A histidine on one strand of the target, the Group-specific protein from Bacillus cereus, lies against the third helix of an 83-residue minibinder, in a site rich in aromatic side chains. All structures and outcomes here are computed predictions, not measurements.

Target: MNKYIKVAVAYKFKPEGEVYKQAHYREVTPEEHFNTVKIDTFHMFSNLFDKLVYLEGVNVTEVSELEYRGGRAEEEAELRFLQQITLDGCVS

Starting binder: SSKERKKEAIEFIDFFIKIVSGDEDAREKIKRRLESAPSEEARKILMALMRLVIRVHLQRDGGGDKEAIKEALRRFREELRRR

Predicted structure:
């Protein structure tokens, strides 16, 4: 029976700056360990963004299917926002 | 302006594609760009690209994570250029 998880990434652009958070949602099989997802995400983030931002942490928590579906919808809405910000200017 | 934001977004995408491919010169260039505190617009672009990259990484398909990330970045770049 698969589970649903929230992968939360927290980082700063400056050492003493504001913390920014991003939530990502994923389905996992019973054989997948939450800690493995956490470690893999931490390493991917560090390898790509090392010295560009300051990684505060990666947290993985189990969530309901309802929260998963809502979170995925929010992720897709944010992609549309990216397209708007780069093509049409401000999204107010 | 939207033309300036588009140009900056394409530059970030190009750097990320190179970084995924292991290009340390590209990493140093974007690092220097960000050390002087990114503008609000640059920060938003960077955050959005980070969301895309993390999204692709978290998909469960095995093998070719780097290739999948590069393909997603190329597709988004083409969409920006078309508009």
């Amino acid at each position: 029976m698969n589970k649903y998880i929230k992968v939360a990434v927290a980082y700063k652009f400056k050492p003493e700056g504001e913390v920014y958070k991003q939530a990502h949602y994923r389905e996992v099989t019973p054989e997948e360990h939450f800690n493995t997802v956490k470690i893999d995400t931490f390493h991917m983030f560090s390898n790509l963004f090392d010295k560009l931002v300051y990684l505060e942490g990666v947290n993985v928590t189990e969530v309901s299917e309802l929260e998963y579906r809502g979170g995925r919808a929010e992720e897709e809405a944010e992609l549309r926002f990216l397209q708007q910000i780069t093509l049409d200017g401000c999204v107010s | 302006s939207s033309k300036e934001r588009k140009k900056e977004a394409i530059e970030f995408i190009d750097f990320f594609i190179k970084i995924v491919s292991g290009d340390e010169d590209a990493r140093e260039k974007i690092k220097r760009r960000l050390e002087s505190a990114p503008s609000e617009e640059a920060r938003k672009i960077l955050m959005a690209l980070m969301r895309l990259v993390i999204r692709v990484h978290l998909q469960r398909d095995g093998g070719g994570d780097k290739e999948a990330i590069k393909e997603a970045l190329r597709r988004f770049r083409e969409e920006l250029r078309r508009r």

Each trial mutates the baseline, the best binder so far. Residues belong to the binder unless marked as the target's.

## Trial 1

Problem: Is R5H/M50W/R55Y expected to bind less well than the baseline?

Solution: Yes, far weaker binding is predicted. No reliable pose emerges. Tryptophan may crowd target Y11, F45 and F49, where M50 sits, but its effect is not isolated.

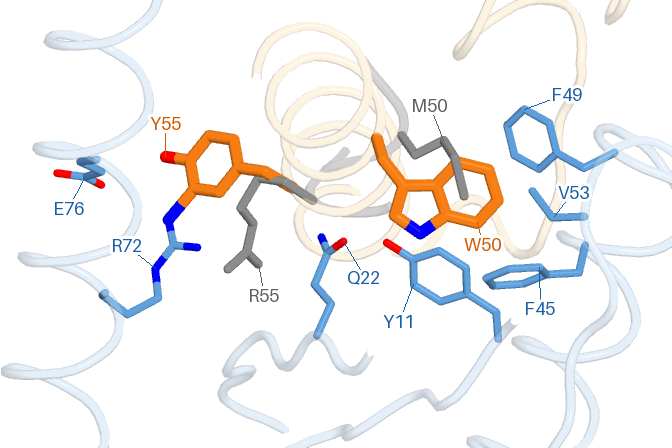
M50W/R55Y (old side chains gray, new orange) with target Y11, F45, F49 and R72 (blue). The close-ups each come from a single predicted structure, whose polar contacts are dashed; the text counts only contacts that most of the models share.

## Trial 2

Problem: Could K31R/H57Y weaken the modelled interaction?

Solution: Unlikely; predicted binding stays similar. Y57 keeps histidine's contact with target M44 and adds target T41 and a hydrogen bond to the target D40 backbone. R31 meets target K51. The extra contacts bring no evident benefit.

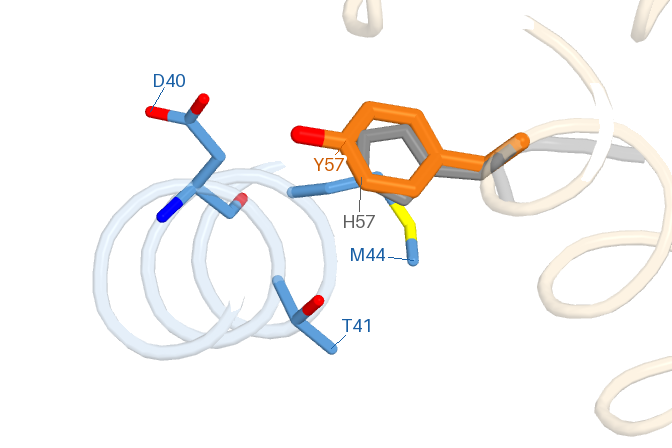
H57Y with target D40, T41 and M44.

## Trial 3

Problem: Does R5K leave predicted affinity intact?

Solution: Yes. This first-helix position stays positive but trades target G89 for glancing contacts nearby, suggesting the original contact matters little.

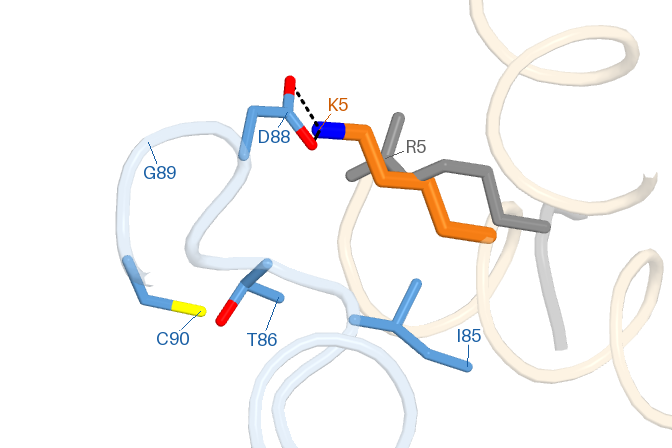
R5K with target I85, T86, D88 and G89.

## Trial 4

Problem: Say we introduce R51N/L52Y. Gain, loss or no real change?

Solution: A predicted loss. Asparagine hydrogen-bonds to target H24 and E78 but cannot keep arginine's salt bridge to the latter, and R55 loses its bridge to target E75. Y52 still meets target L79. Losing R51's charge is a plausible, unisolated cause.

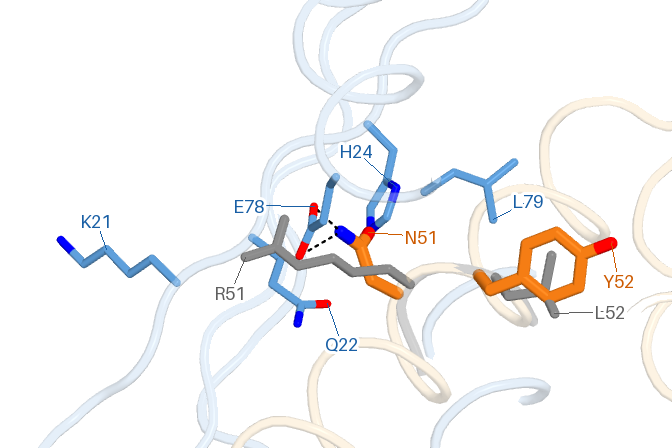
R51N/L52Y with target H24, E78 and L79.

## Trial 5

Problem: Weaker or stronger: the binder with R55Y/L58E?

Solution: Predicted weaker. Tyrosine gives up arginine's bonds to target E75 and the target Y25 backbone. Position 58 exchanges target V7 for target R26, putting charge where leucine makes a nonpolar contact. Either change could be responsible.

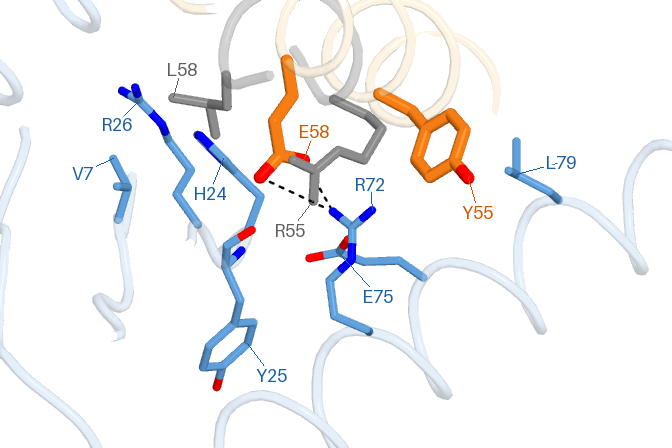
R55Y/L58E with target V7, Y25, R26 and E75.

## Trial 6

Problem: Is weaker binding expected from K6W/R55M?

Solution: Yes, much weaker binding is predicted. Methionine cannot form R55's salt bridge, and tryptophan adds bulk where K6 grazes target T86. Without a dependable pose, the cause stays open.

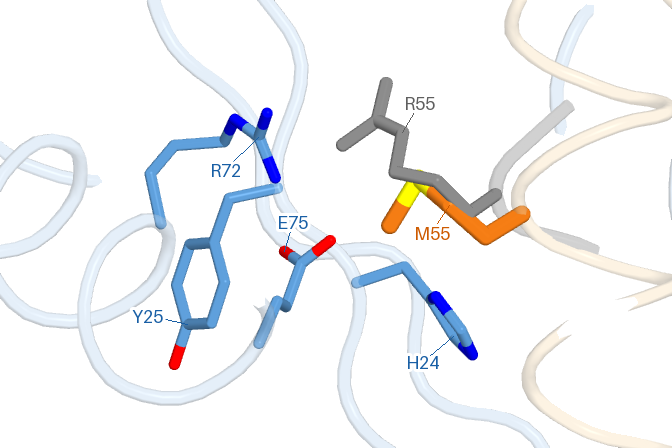
R55M, laid onto the baseline pose, with target Y25, R72 and E75.

## Trial 7

Problem: Could R83A weaken the modelled interaction?

Solution: Unlikely; similar binding is expected. The binder's last residue still meets target L87 as alanine, so its long, charged side chain seems dispensable.

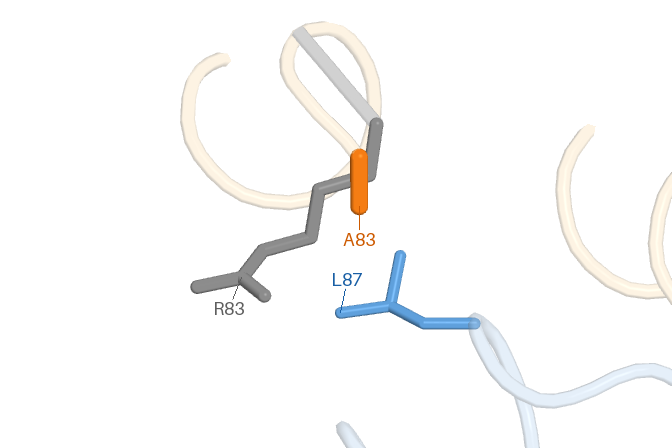
R83A with target L87.

## Trial 8

Problem: Does R27L/R60W/F76W leave computed affinity intact?

Solution: No, predicted affinity drops sharply. In the baseline, R27 hydrogen-bonds to the backbone of target N47 and L48, F76 rests on target L82 and Q83, and R60 has no steady partner. The variant cannot be placed reliably, so contacts cannot identify a culprit.

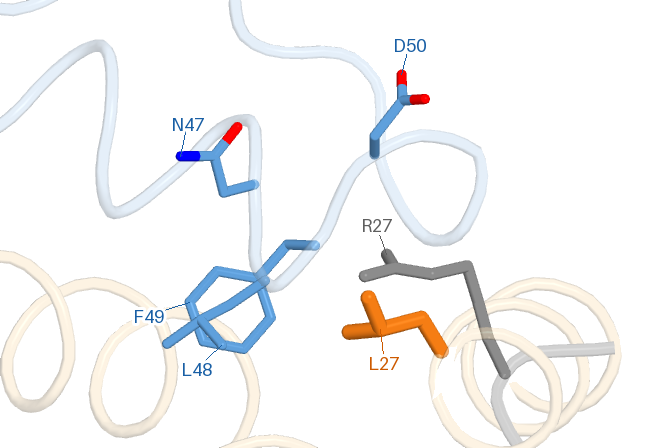
R27L, laid onto the baseline pose, with target N47 and L48.

## Trial 9

Problem: Say we make A37I/V53A/I69Q. Gain, loss or no real change?

Solution: A large predicted loss, with no trustworthy pose. Of the original residues, only V53 makes firm contact, against target F49. Shrinking it may leave a gap, though the other mutations could disturb the fold.

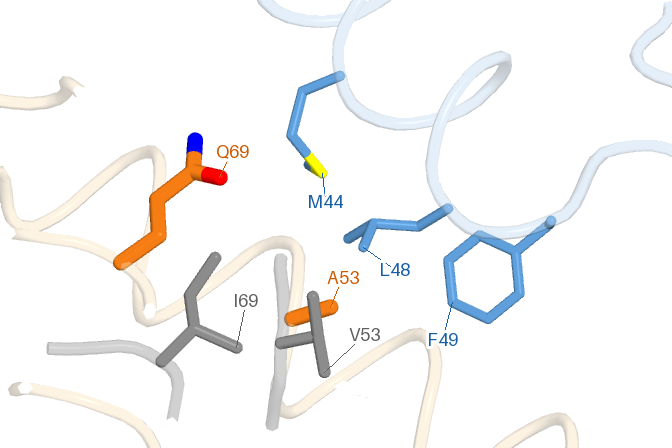
V53A/I69Q with target M44, L48 and F49.

## Trial 10

Problem: Weaker or stronger: the binder with R60K?

Solution: Neither, by prediction. The loop lysine merely brushes target R26. Meanwhile R55 loses its contacts with target Y25, R72 and E75, suggesting they are not essential.

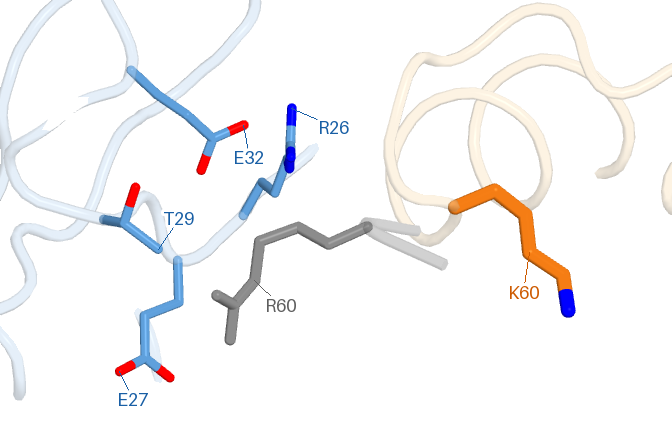
R60K with target R26 and E27.

## Trial 11

Problem: Is A9V/R55E expected to bind less well?

Solution: No, comparable binding is expected. Reversing the charge swaps partners: E55 forms a salt bridge with target R72 and a hydrogen bond with target H24, but sits near like-charged target E75. This mixed patch may accept either sign, although V9, grazing target L82 and T86, could be compensating.

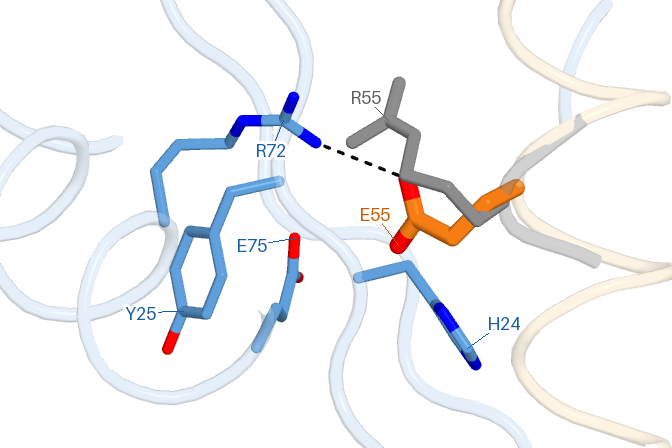
R55E with target H24, R72 and E75.

## Trial 12

Problem: Could A9H/R27L weaken the predicted interaction?

Solution: Unlikely; modelled binding is similar. L27 trades hydrogen bonds to the target backbone for nonpolar contact with target L52, and H9 reaches target L82, I85 and T86. Lost third-helix contacts may offset these additions.

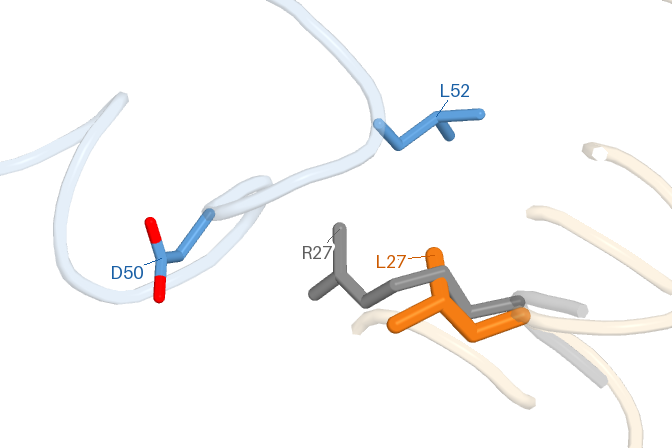
R27L, the old binder laid onto the new pose, with target D50 and L52.

## Trial 13

Problem: Does R5L/R60E/L80K leave computed affinity intact?

Solution: No, predicted affinity drops. The binder shifts: L5 lands on target Y20, K80 loses leucine's contact with target T86, and R27 and I30 lose their partners. E60 remains unengaged. No single mutation can be blamed.

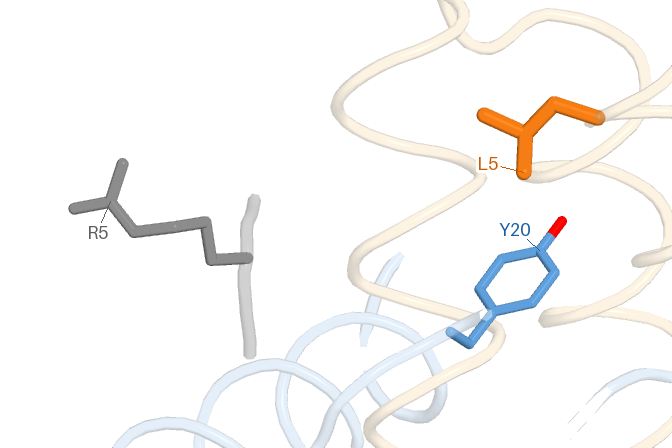
R5L, the old binder laid onto the new pose, with target Y20.

## Trial 14

Problem: Say we introduce F76L. Gain, loss or no real change?

Solution: A predicted gain, and this variant replaces the starting design as the baseline. On the fourth helix, leucine keeps target L82 but releases target Q83, while R55's contacts lapse again. A smaller aliphatic side chain may sit better against the target helix, though the contacts alone do not explain the gain.

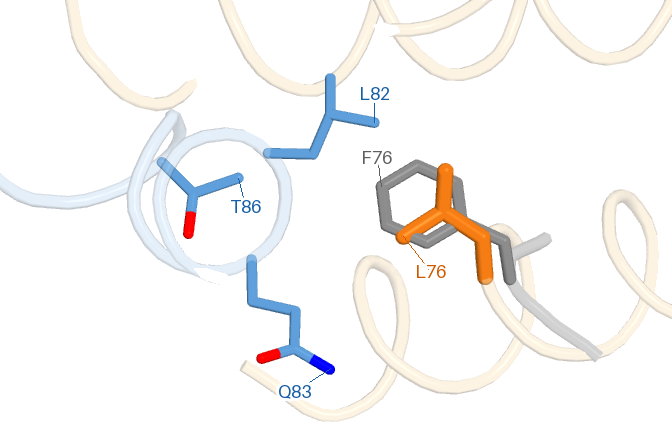
F76L with target L82, Q83 and T86.

## Trial 15

Problem: Weaker or stronger: the binder with S2A/E79Q?

Solution: Predicted stronger, and both mutations join the baseline. A2 loses serine's hydrogen bond to the target T86 backbone, but Q79 gains one to target Q83, and R43 forms a salt bridge with target E18. Glutamine's amide, both donor and acceptor, may help, but neither mutation is tested alone.

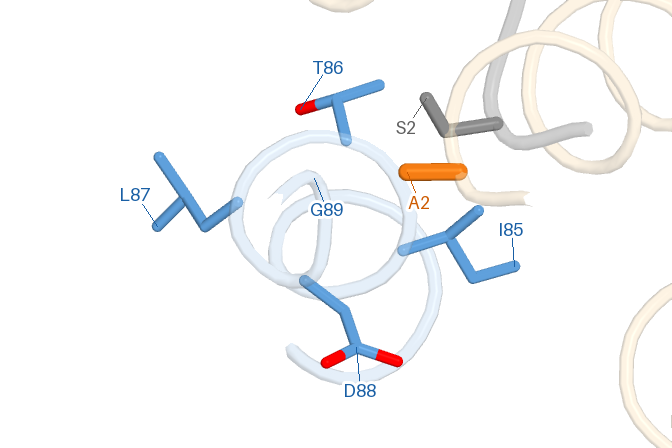
S2A with target T86 and D88.

## Trial 16

Problem: Is weaker binding expected from I54M?

Solution: Yes, weaker binding is predicted. Methionine keeps target H24 and F45 and adds target M44 and F49, yet I19 loses target F49 and R43's salt bridge disappears. Compact, branched isoleucine probably fits this central spot better than a longer, flexible chain.

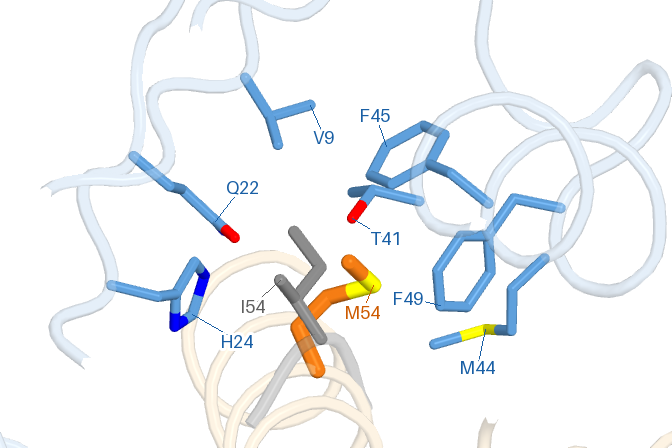
I54M with target H24, M44, F45 and F49.

## Trial 17

Problem: Could M50I/L80V/R83A weaken the modelled interaction?

Solution: Unlikely; stronger binding is predicted, and all three are kept. I50 holds target Y11, F13 and V53 while releasing target F45 and F49. V80 and A83 only skim target T86. Shorter side chains may let the binder settle better. R83A alone is neutral on the earlier baseline, pointing tentatively to the other two.

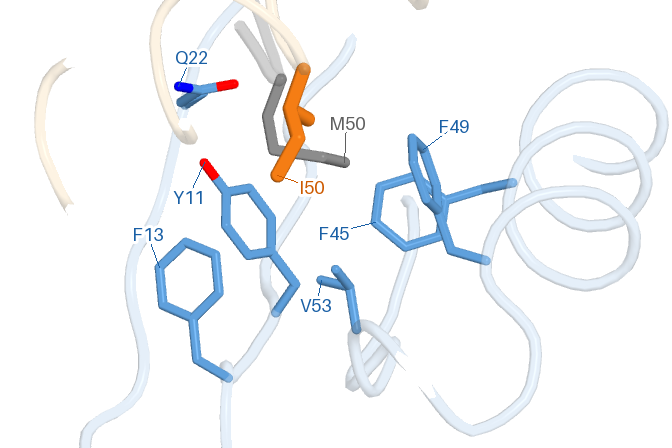
M50I with target Y11, F13, F45, F49 and V53.

## Trial 18

Problem: Does L46F/V53I leave computed affinity intact?

Solution: No, predicted affinity drops. F46 keeps target F13 and reaches target V53, but I50 loses both, and position 53 loses target F49. Added bulk seems to displace existing packing, though the mutations' shares are unknown.

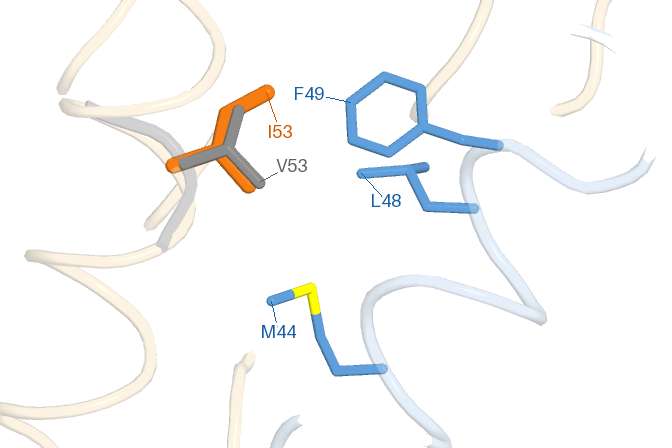
V53I with target M44, L48 and F49.

## What the target wants

The best design carries S2A/M50I/F76L/E79Q/L80V/R83A and is predicted to bind far better than the start.

Final binder: SAKERKKEAIEFIDFFIKIVSGDEDAREKIKRRLESAPSEEARKILMALIRLVIRVHLQRDGGGDKEAIKEALRRLREQVRRA

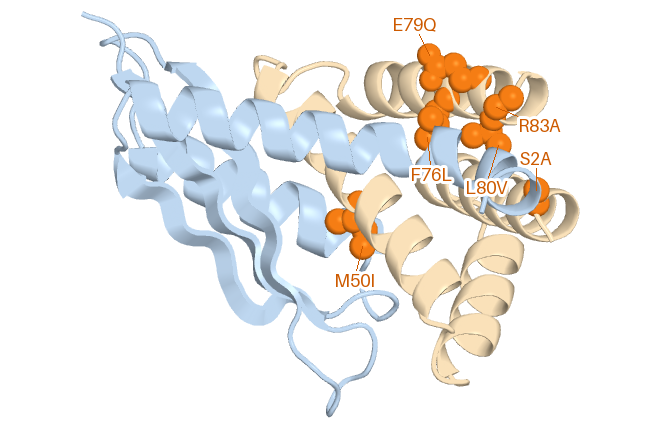
The final complex, target pale blue and binder pale orange, with mutated side chains as orange spheres.

The predictions favor a third helix with moderately sized nonpolar side chains. L46, M47 and I50 cover the patch of target Y11, F13 and Y20, while V53 meets target M44 and F49. I54 and L58 flank target H24. Beside them, arginine appears to suit position 51, pairing with target E78, whereas position 55's salt bridge seems optional.

Around this core, F16, I19 and I30 offer hydrophobic surface to target L48, F49 and L52. On the fourth helix, the predictions favor leucine over phenylalanine at 76, the only improvement isolated by a single mutation. In combinations, they also favor a hydrogen-bonding amide at 79 and small residues at 80 and 83.

They argue against methionine at 54 and, less certainly because the mutations come in groups, against large aromatics at 46 or 50, resizing V53, removing the charge at 51 or 55, and adding charge at 58 or 80. Throughout, fit appears to matter more than extra contacts.